The target is small ribosomal subunit protein bS16 from Pseudomonadota, and the binder is a nanobody; residues are numbered sequentially along each chain shown.

Target sequence: MAVKIRLARSGGRKKLPFYSVVAADSRMPRDGRFLEKLGYYNPTESFGAQRINLDAEAITKWLEKGAQPSETLQKIFIKEGIGSKKQIAKWTKSIEAKGAIAKAKKEAEEAKKAAEAAAEAAE
Starting nanobody: QVQLQESGGGLVQAGGSLTLSCAVSGLTFSVADFGWFRQAPGKEREFVAAIKRNGGKTYYTDSVKGRFTISRDNAKNTVFLQMNSLKPEDTAVYYCAANNRIYLYGPDFGARFRYWGQGTQVTVSS

Predicted starting complex, target first:
């Protein structure tokens, strides 16, 4: 029914994550079969093109068919200009909204800690 | 098959201008990054300029900043290098290059180009 573009754990090396990037049917288990391998993502490497290597042409074809990328991939696609203007705008708005919620939570925690410290000092 | 065909090279006097063109076929132009490289006799091939798919952001080696402009025309599947204020040091074979993969990092903006043209000679006389 729906196709996702997502990370799939594929490097079985102990403690070093290595991911394939795949187009997959959303109804399949995350460890199940995928429709197409689109590249790889190695978050443990710093400074180098080898950290991510994705097939922009294949990804674009899946996005045109309505495939839904994970948030991690949405951030990359926004930066690289992959996707339609409407898709990029939608992903950007969603990411910004999630960031605003996270910022508000952090500010509330800091305000609570400050209030607790102030109350303790008044005693 | 991906093909990159350069044109527009030639002989020009110092201080002059040339426009190089690169006709691209065999890949989806809009999702590719492009670059220009050059190789002078006896030297290693060096990066000149690159243009990204996203918004057409451009990058230049220091020796050509302010003199060279890379551009792309998605309707014509063509990449351009406008070269102004040419110097004898710019004499080289100029290569068009293309890449249709996404890389997160590259310390050299052009280090990861997968497809190359045959090159066009640019000669700048003093």
């Amino acid at each position: 029914m729906a196709v996702k573009i997502r990370l799939a754990r594929s490097g079985g090396r102990k403690k070093l994550p290595f991911y394939s990037v795949v187009a997959a049917d959303s109804r399949m288990p995350r460890d199940g079969r995928f429709l197409e391998k689109l590249g790889y993502y190695n978050p443990t490497e710093s400074f180098g093109a080898q950290r991510i290597n994705l097939d922009a042409e294949a990804i674009t074809k899946w996005l045109e068919k309505g495939a839904q990328p994970s948030e991690t991939l949405q951030k990359i696609f926004i930066k690289e200009g992959i996707g339609s203007k409407k898709q990029i705008a939608k992903w950007t708005k969603s990411i910004e909204a999630k960031g605003a919620i996270a910022k508000a939570k952090k500010e509330a925690e800091e305000a609570k800690k400050a209030a607790e410290a102030a109350a303790e000092a008044a005693e | 098959q991906v093909q990159l065909q350069e044109s527009g090279g030639g002989l020009v006097q110092a201080g002059g201008s040339l426009t190089l063109s690169c006709a691209v076929s065999g890949l989806t132009f809009s999702v590719a990054d492009f670059g220009w490289f050059r190789q002078a006799p006896g030297k290693e091939r060096e990066f000149v300029a690159a243009i990204k798919r996203n918004g057409g952001k451009t990058y230049y080696t220091d020796s050509v900043k302010g003199r060279f402009t890379i551009s792309r025309d998605n309707a014509k599947n063509t990449v351009f290098l406008q070269m102004n204020s040419l110097k004898p040091e710019d004499t080289a074979v100029y290569y068009c290059a293309a890449n249709n993969r996404i890389y997160l990092y590259g310390p050299d903006f052009g280090a990861r180009f997968r497809y190359w043209g045959q090159g066009t000679q640019v000669t700048v006389s003093s």

Both the structures and the effects described here were computed from models of the interface; nothing was measured at the bench.

The first variant paired two changes in CDR1 of the starting design, L27T and V31Q. L27T with V31Q against the target: strongly unfavorable, by prediction. The starting design stayed the current lead. L27 had only grazed the target's E57, while V31 packed against the target's A56, E57 and T60. With both changes in, the model no longer placed either residue reliably. A likely reason is that glutamine, larger and polar, suits the small apolar valine's place poorly, but the pair doesn't show which change did the harm.

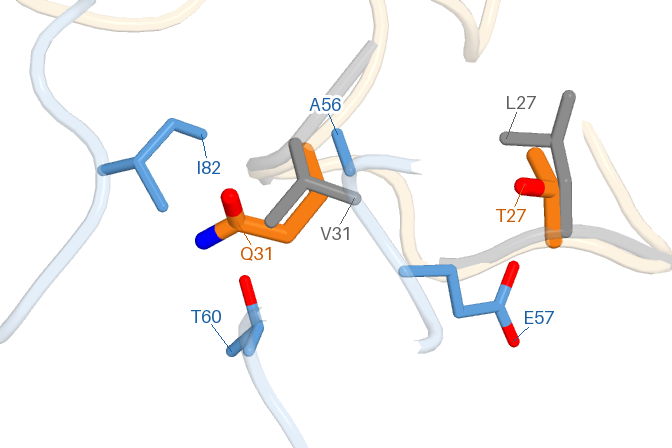
L27T and V31Q laid onto the earlier design's pose, near target A56, E57, T60 and I82, with the old side chains gray, the new ones orange and the target's residues blue. The close-ups each come from a single predicted structure, whose polar contacts are dashed; only those that persist from model to model count as bonds in the text.

The next variant changed CDR1 position 31 alone, V31Y. With V31Y, the overall complex was predicted to be much more loosely bound, and the lead was kept. Valine's packing on target A56, E57 and T60 was replaced by a tyrosine with no dependable position in the model. The likeliest reading is size: a bulky aromatic ring seems too large for a spot that valine fills.

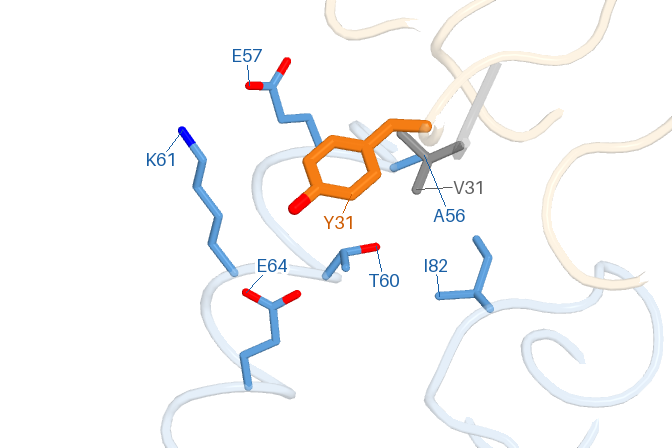
V31Y near target A56, E57, T60, K61, E64 and I82.

Two CDR3 changes came next, Y105F and P107A. Together they were predicted to leave affinity about intact, so the current lead was not replaced. Y105 had packed on the target's R51; F105 packed on the target's A49 instead. P107 had made only a slight contact with target G48, and A107 made no lasting one. Phenylalanine keeps the aromatic ring and loses only the hydroxyl, which may be why so little changed.

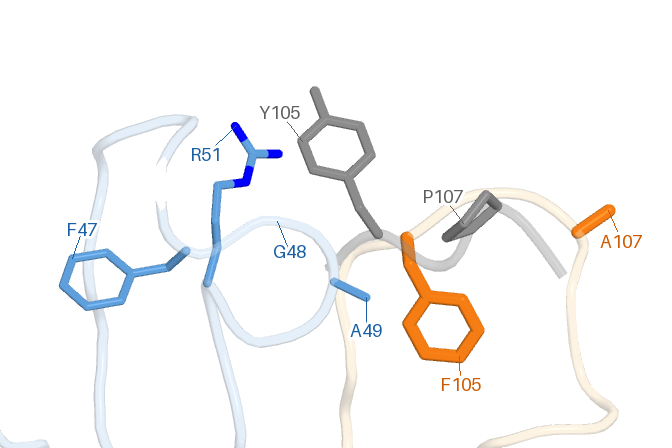
Y105F and P107A near target F47, G48, A49 and R51.

I102M and Y105K, again both in CDR3, were then tried together. Predicted affinity after the pair stood below that of the current lead, which was retained. I102 had packed on the target's L54, A56, E80 and I82, and its backbone had hydrogen-bonded with the backbone of L54. Y105 had packed on target R51. Neither new residue settled into a trustworthy position. One possible factor is charge, since K105 would put a positive lysine where the target has a positive arginine, but the methionine may have contributed as much.

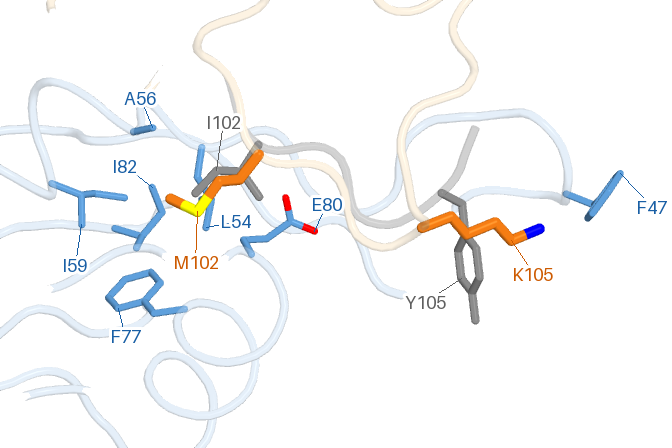
I102M and Y105K near target F47, L54, A56, I59, F77, E80 and I82.

The fifth variant joined a CDR1 change, V31M, to a CDR3 change, R101P. If this pair went ahead, the current lead was expected to remain by far the better binder of the target. V31 had its packing on A56, E57 and T60 of the target. R101 used its side chain to hydrogen-bond to N53, both backbone and side chain, and packed on N53, L54 and D55. The modelled positions of M31 and P101 could not be relied on. Proline has no charged or hydrogen-bonding side chain to stand in for arginine's, which probably hurt, though the larger methionine may have too.

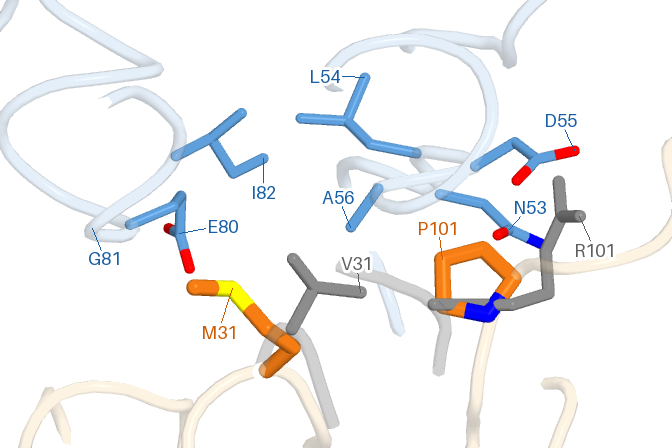
V31M and R101P near target N53, L54, D55, A56, E80, G81 and I82.

Next came L27M and T28I, neighbors in CDR1. L27M with T28I against the target: favorable, by prediction. The double variant became the current lead. M27 touched target E57 as lightly as L27 had. T28 had hydrogen-bonded to E57 through its side chain; I28 did so through its backbone, and packed on target T60 and K61 as well as E57. Elsewhere, V31 gained packing on I82 and lost it on E57, while N100 gained a hydrogen bond to E57. Isoleucine's larger apolar side chain plausibly accounts for the added packing, but the benefit belongs to the pair.

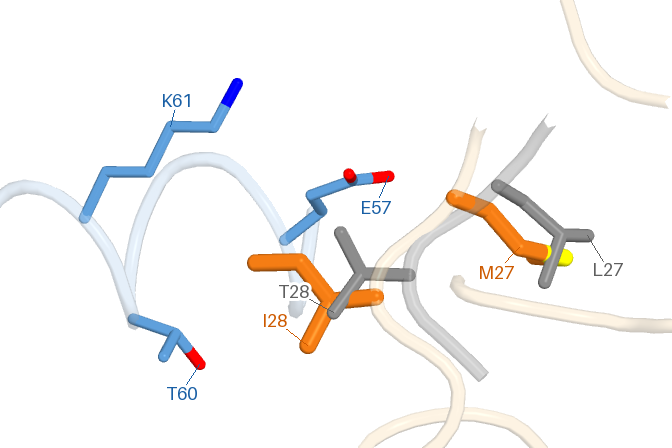
L27M and T28I near target E57, T60 and K61.

On that new lead, R53K in CDR2 was combined with N100M in CDR3. With both changes, the overall complex was predicted to be much more loosely bound, and the lead stood. R53 had formed a salt bridge with the target's E80. N100 had shared a backbone-to-backbone hydrogen bond with A56 and made another to E57. The model gave no clear placement for K53 or M100. Lysine keeps the positive charge, so the bulkier, apolar methionine is the easier suspect, but nothing here separates the two.

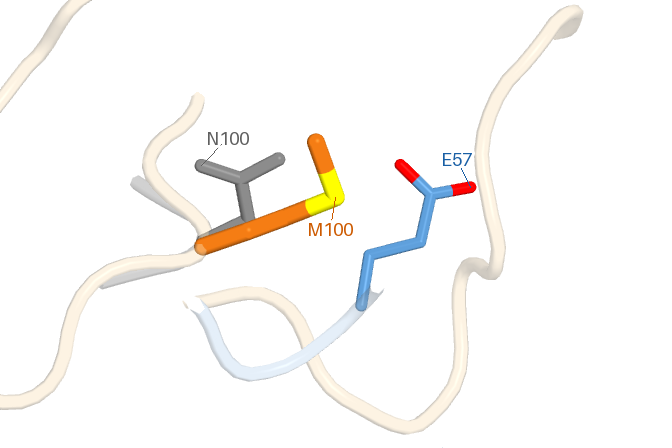
N100M near target E57.

A single CDR3 change followed, Y103T. It was predicted to enhance affinity, and the variant became the current lead. Both Y103 and T103 packed on the target's N53, so the direct contact looked much the same. Nearby, L104 gained packing on target R51 and I102 lost its packing on A56. Perhaps the smaller threonine lets the loop sit more comfortably, but the contacts alone don't explain the gain.

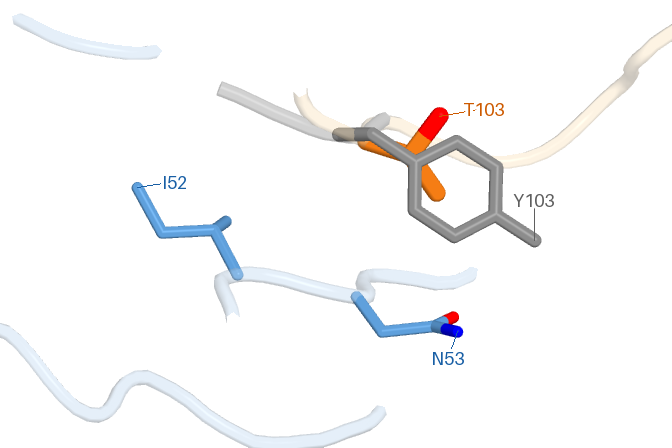
Y103T near target I52 and N53.

Two more CDR3 changes were made together, N100H and L104Y. Predicted affinity stood far below that of the current lead, which was carried on unchanged. N100 had its backbone-to-backbone hydrogen bond with target A56, and L104 packed on target R51. Neither H100 nor Y104 could be placed with confidence. Both new side chains are larger rings, so crowding is a reasonable guess, without saying at which position.

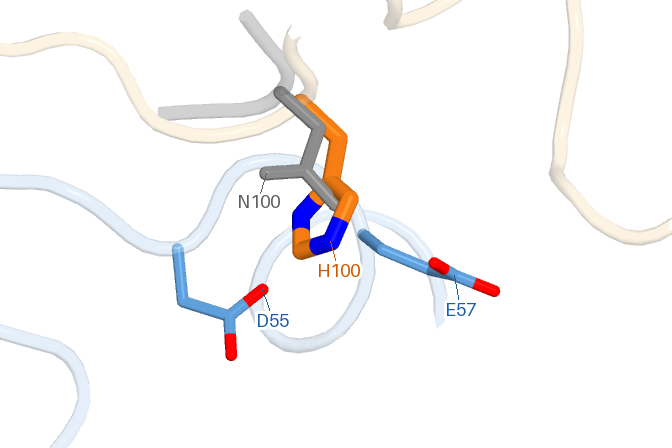
N100H near target D55 and E57.

In CDR2, K52R was tried alone. If it went ahead, the current lead was expected to be about matched as a binder of the target, so it was kept. K52 formed a salt bridge with the target's E80, and R52 formed one too. Small shifts elsewhere, with I102 gaining packing on I76 and I28 losing it on K61, came with no clear net effect. Arginine and lysine are both positively charged, which fits the near-even result.

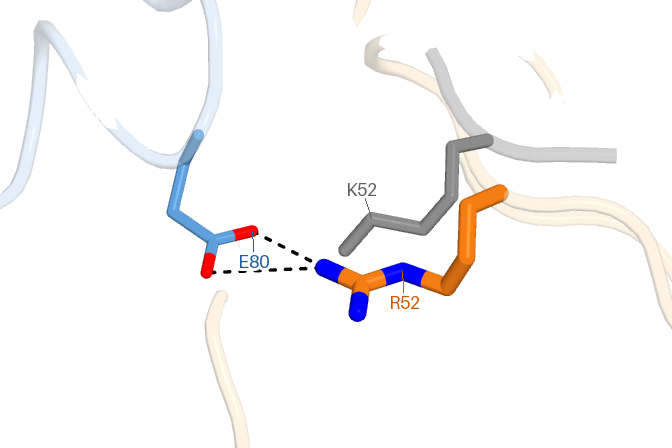
K52R near target E80.

The next change was I102H, alone in CDR3. I102H against the target: strongly unfavorable, by prediction. The lead did not change. I102 had packed on the target's I52, L54, F77, E80 and I82, with a backbone-to-backbone hydrogen bond to L54. H102 had no well-defined position. Most of those neighbors are apolar, so a polar histidine is probably a poor replacement for isoleucine there.

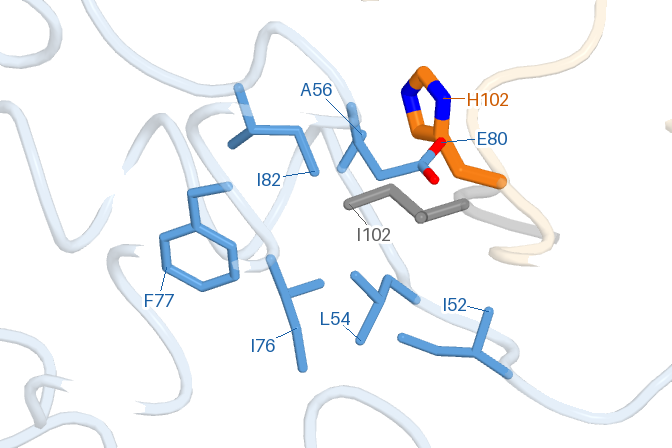
I102H near target I52, L54, A56, I76, F77, E80 and I82.

R53Y and N54G, side by side in CDR2, were then changed together. With them, the overall complex was predicted to be much more loosely bound, and the current lead was retained. R53 had held a salt bridge with target E80 and packed on I82, while N54 had packed on G81. Both replacements lacked a convincing placement. Tyrosine can't supply arginine's positive charge opposite E80, and this may explain part of the loss; glycine's share is unknown.

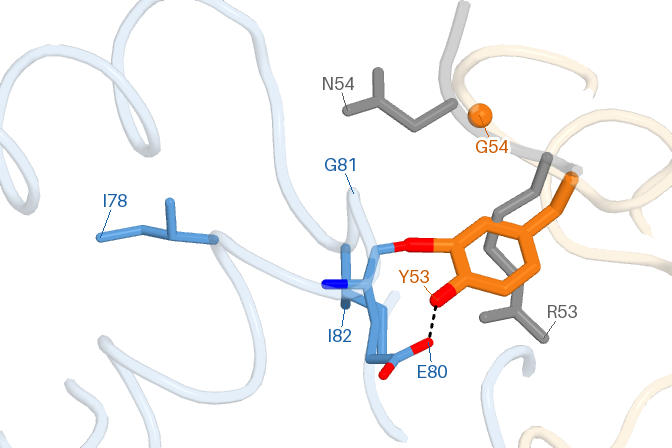
R53Y and N54G near target I78, E80, G81 and I82.

The following variant put I28N in CDR1 together with L104I in CDR3. The pair was predicted to enhance affinity, and it became the current lead. I28 had packed on target E57 and K61; N28 kept to E57, packing on it and hydrogen-bonding to it through its own backbone. L104 had packed on target R51, while I104 packed on A49, R51 and I52. The wider packing at 104 may have helped, but the two changes were never tested apart.

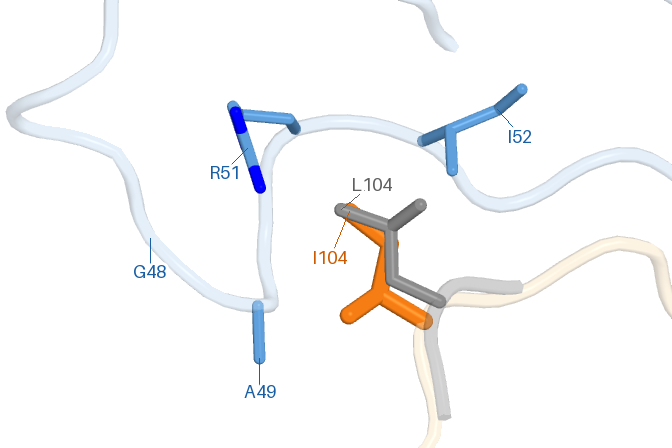
L104I near target G48, A49, R51 and I52.

N54I, in CDR2, was made alone on this lead. Predicted affinity after it stood far below that of the current lead, which remained in place. N54's side chain had hydrogen-bonded to the backbone of the target's K79, and the residue packed on E80 and G81. I54 was not placed reliably. Isoleucine's side chain can't form a hydrogen bond, so losing that link is the likely cost.

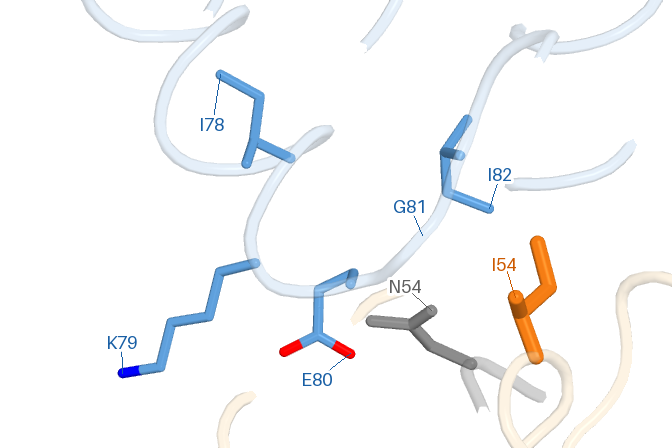
N54I near target I78, K79, E80, G81 and I82.

N100Y was another single change, in CDR3. If it went ahead, the current lead was expected to remain by a wide margin the better binder of the target, and so it was kept. N100 had combined a backbone-to-backbone hydrogen bond with target A56 and a hydrogen bond to E57. Y100 had no firm position in the model. Tyrosine can hydrogen-bond too, so its much greater size is the likelier problem.

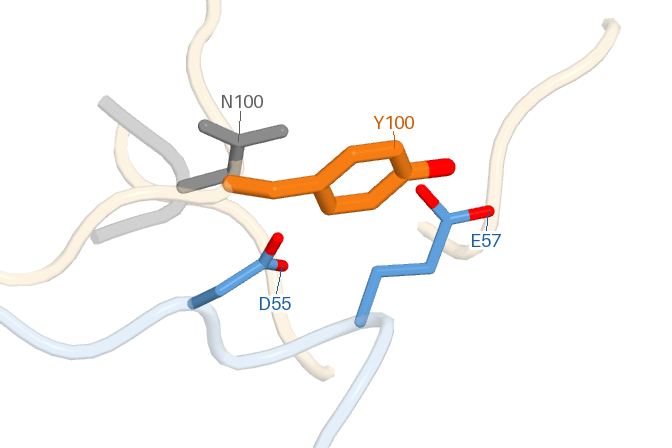
N100Y near target D55 and E57.

The last variant combined N54D in CDR2 with I104P in CDR3. N54D with I104P against the target: unfavorable, by prediction. The lead was left as it was. D54 lost the hydrogen bond to the backbone of target K79 and only skimmed K79, E80 and G81. P104 still packed on A49, R51 and I52, as I104 had. Aspartate's negative charge near target E80 may be unwelcome, though a cost from the proline can't be excluded.

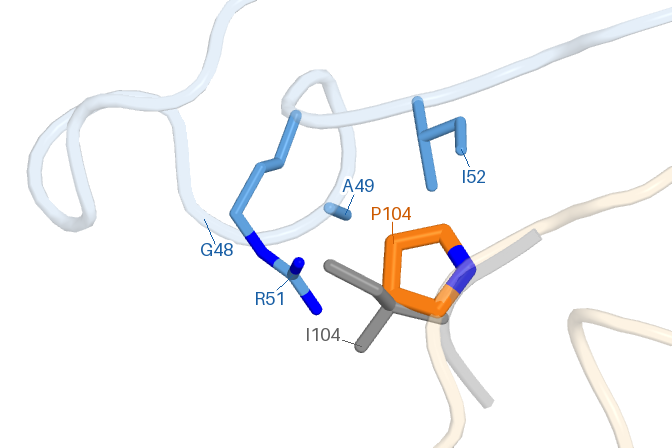
I104P near target G48, A49, R51 and I52.

The overall best is therefore the variant that brought in I28N and L104I. It differs from the start by L27M, T28N, Y103T and L104I, and is predicted to bind far better than the starting design.

Final design: QVQLQESGGGLVQAGGSLTLSCAVSGMNFSVADFGWFRQAPGKEREFVAAIKRNGGKTYYTDSVKGRFTISRDNAKNTVFLQMNSLKPEDTAVYYCAANNRITIYGPDFGARFRYWGQGTQVTVSS

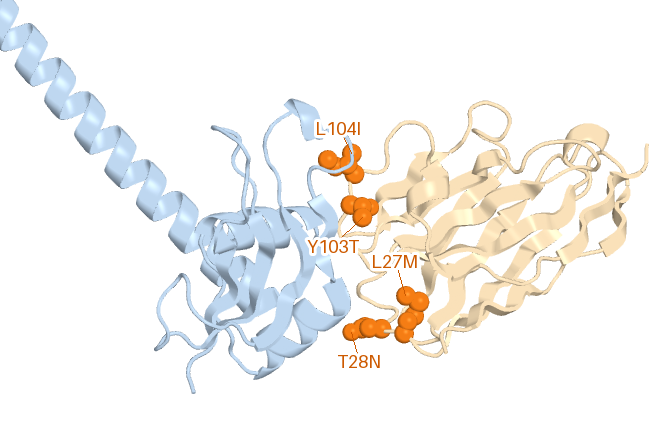
The whole final complex, with the target pale blue, the binder pale orange and the side chains that differ from the start as orange spheres.

Taken together, the predictions favor a binder that sets small or apolar side chains against the target's A56 and L54 and positive ones against its acids. V31 is best left as valine: tyrosine alone was strongly disfavored, and glutamine and methionine, also larger, failed in pairs. I102 should stay isoleucine, since histidine alone did badly and methionine did no better in company. N100 looks equally fixed, with tyrosine alone, and histidine and methionine in pairs, all much worse; a compact polar residue seems to be needed beside A56 and E57. N54 should keep its hydrogen bond to the backbone of K79, which isoleucine, glycine and aspartate all failed to preserve, the last two only in pairs.

Target E80 calls for positive charge. At 52, lysine and arginine serve about equally well. Arginine is the safer choice at 53, although its replacements were only tried alongside other changes. R101, facing N53 and D55, is also worth keeping, on the evidence of one paired variant.

Other positions leave more room. Threonine is favored at 103. Methionine at 27, asparagine at 28 and isoleucine at 104 all arrived in favorable pairs, so their separate worth is uncertain. An aromatic residue at 105 appears safe, and lysine there is doubtful. What to avoid, above all, is bulk at 31 or 100, a polar side chain at 102, and anything at 54 that gives up asparagine's hydrogen bond.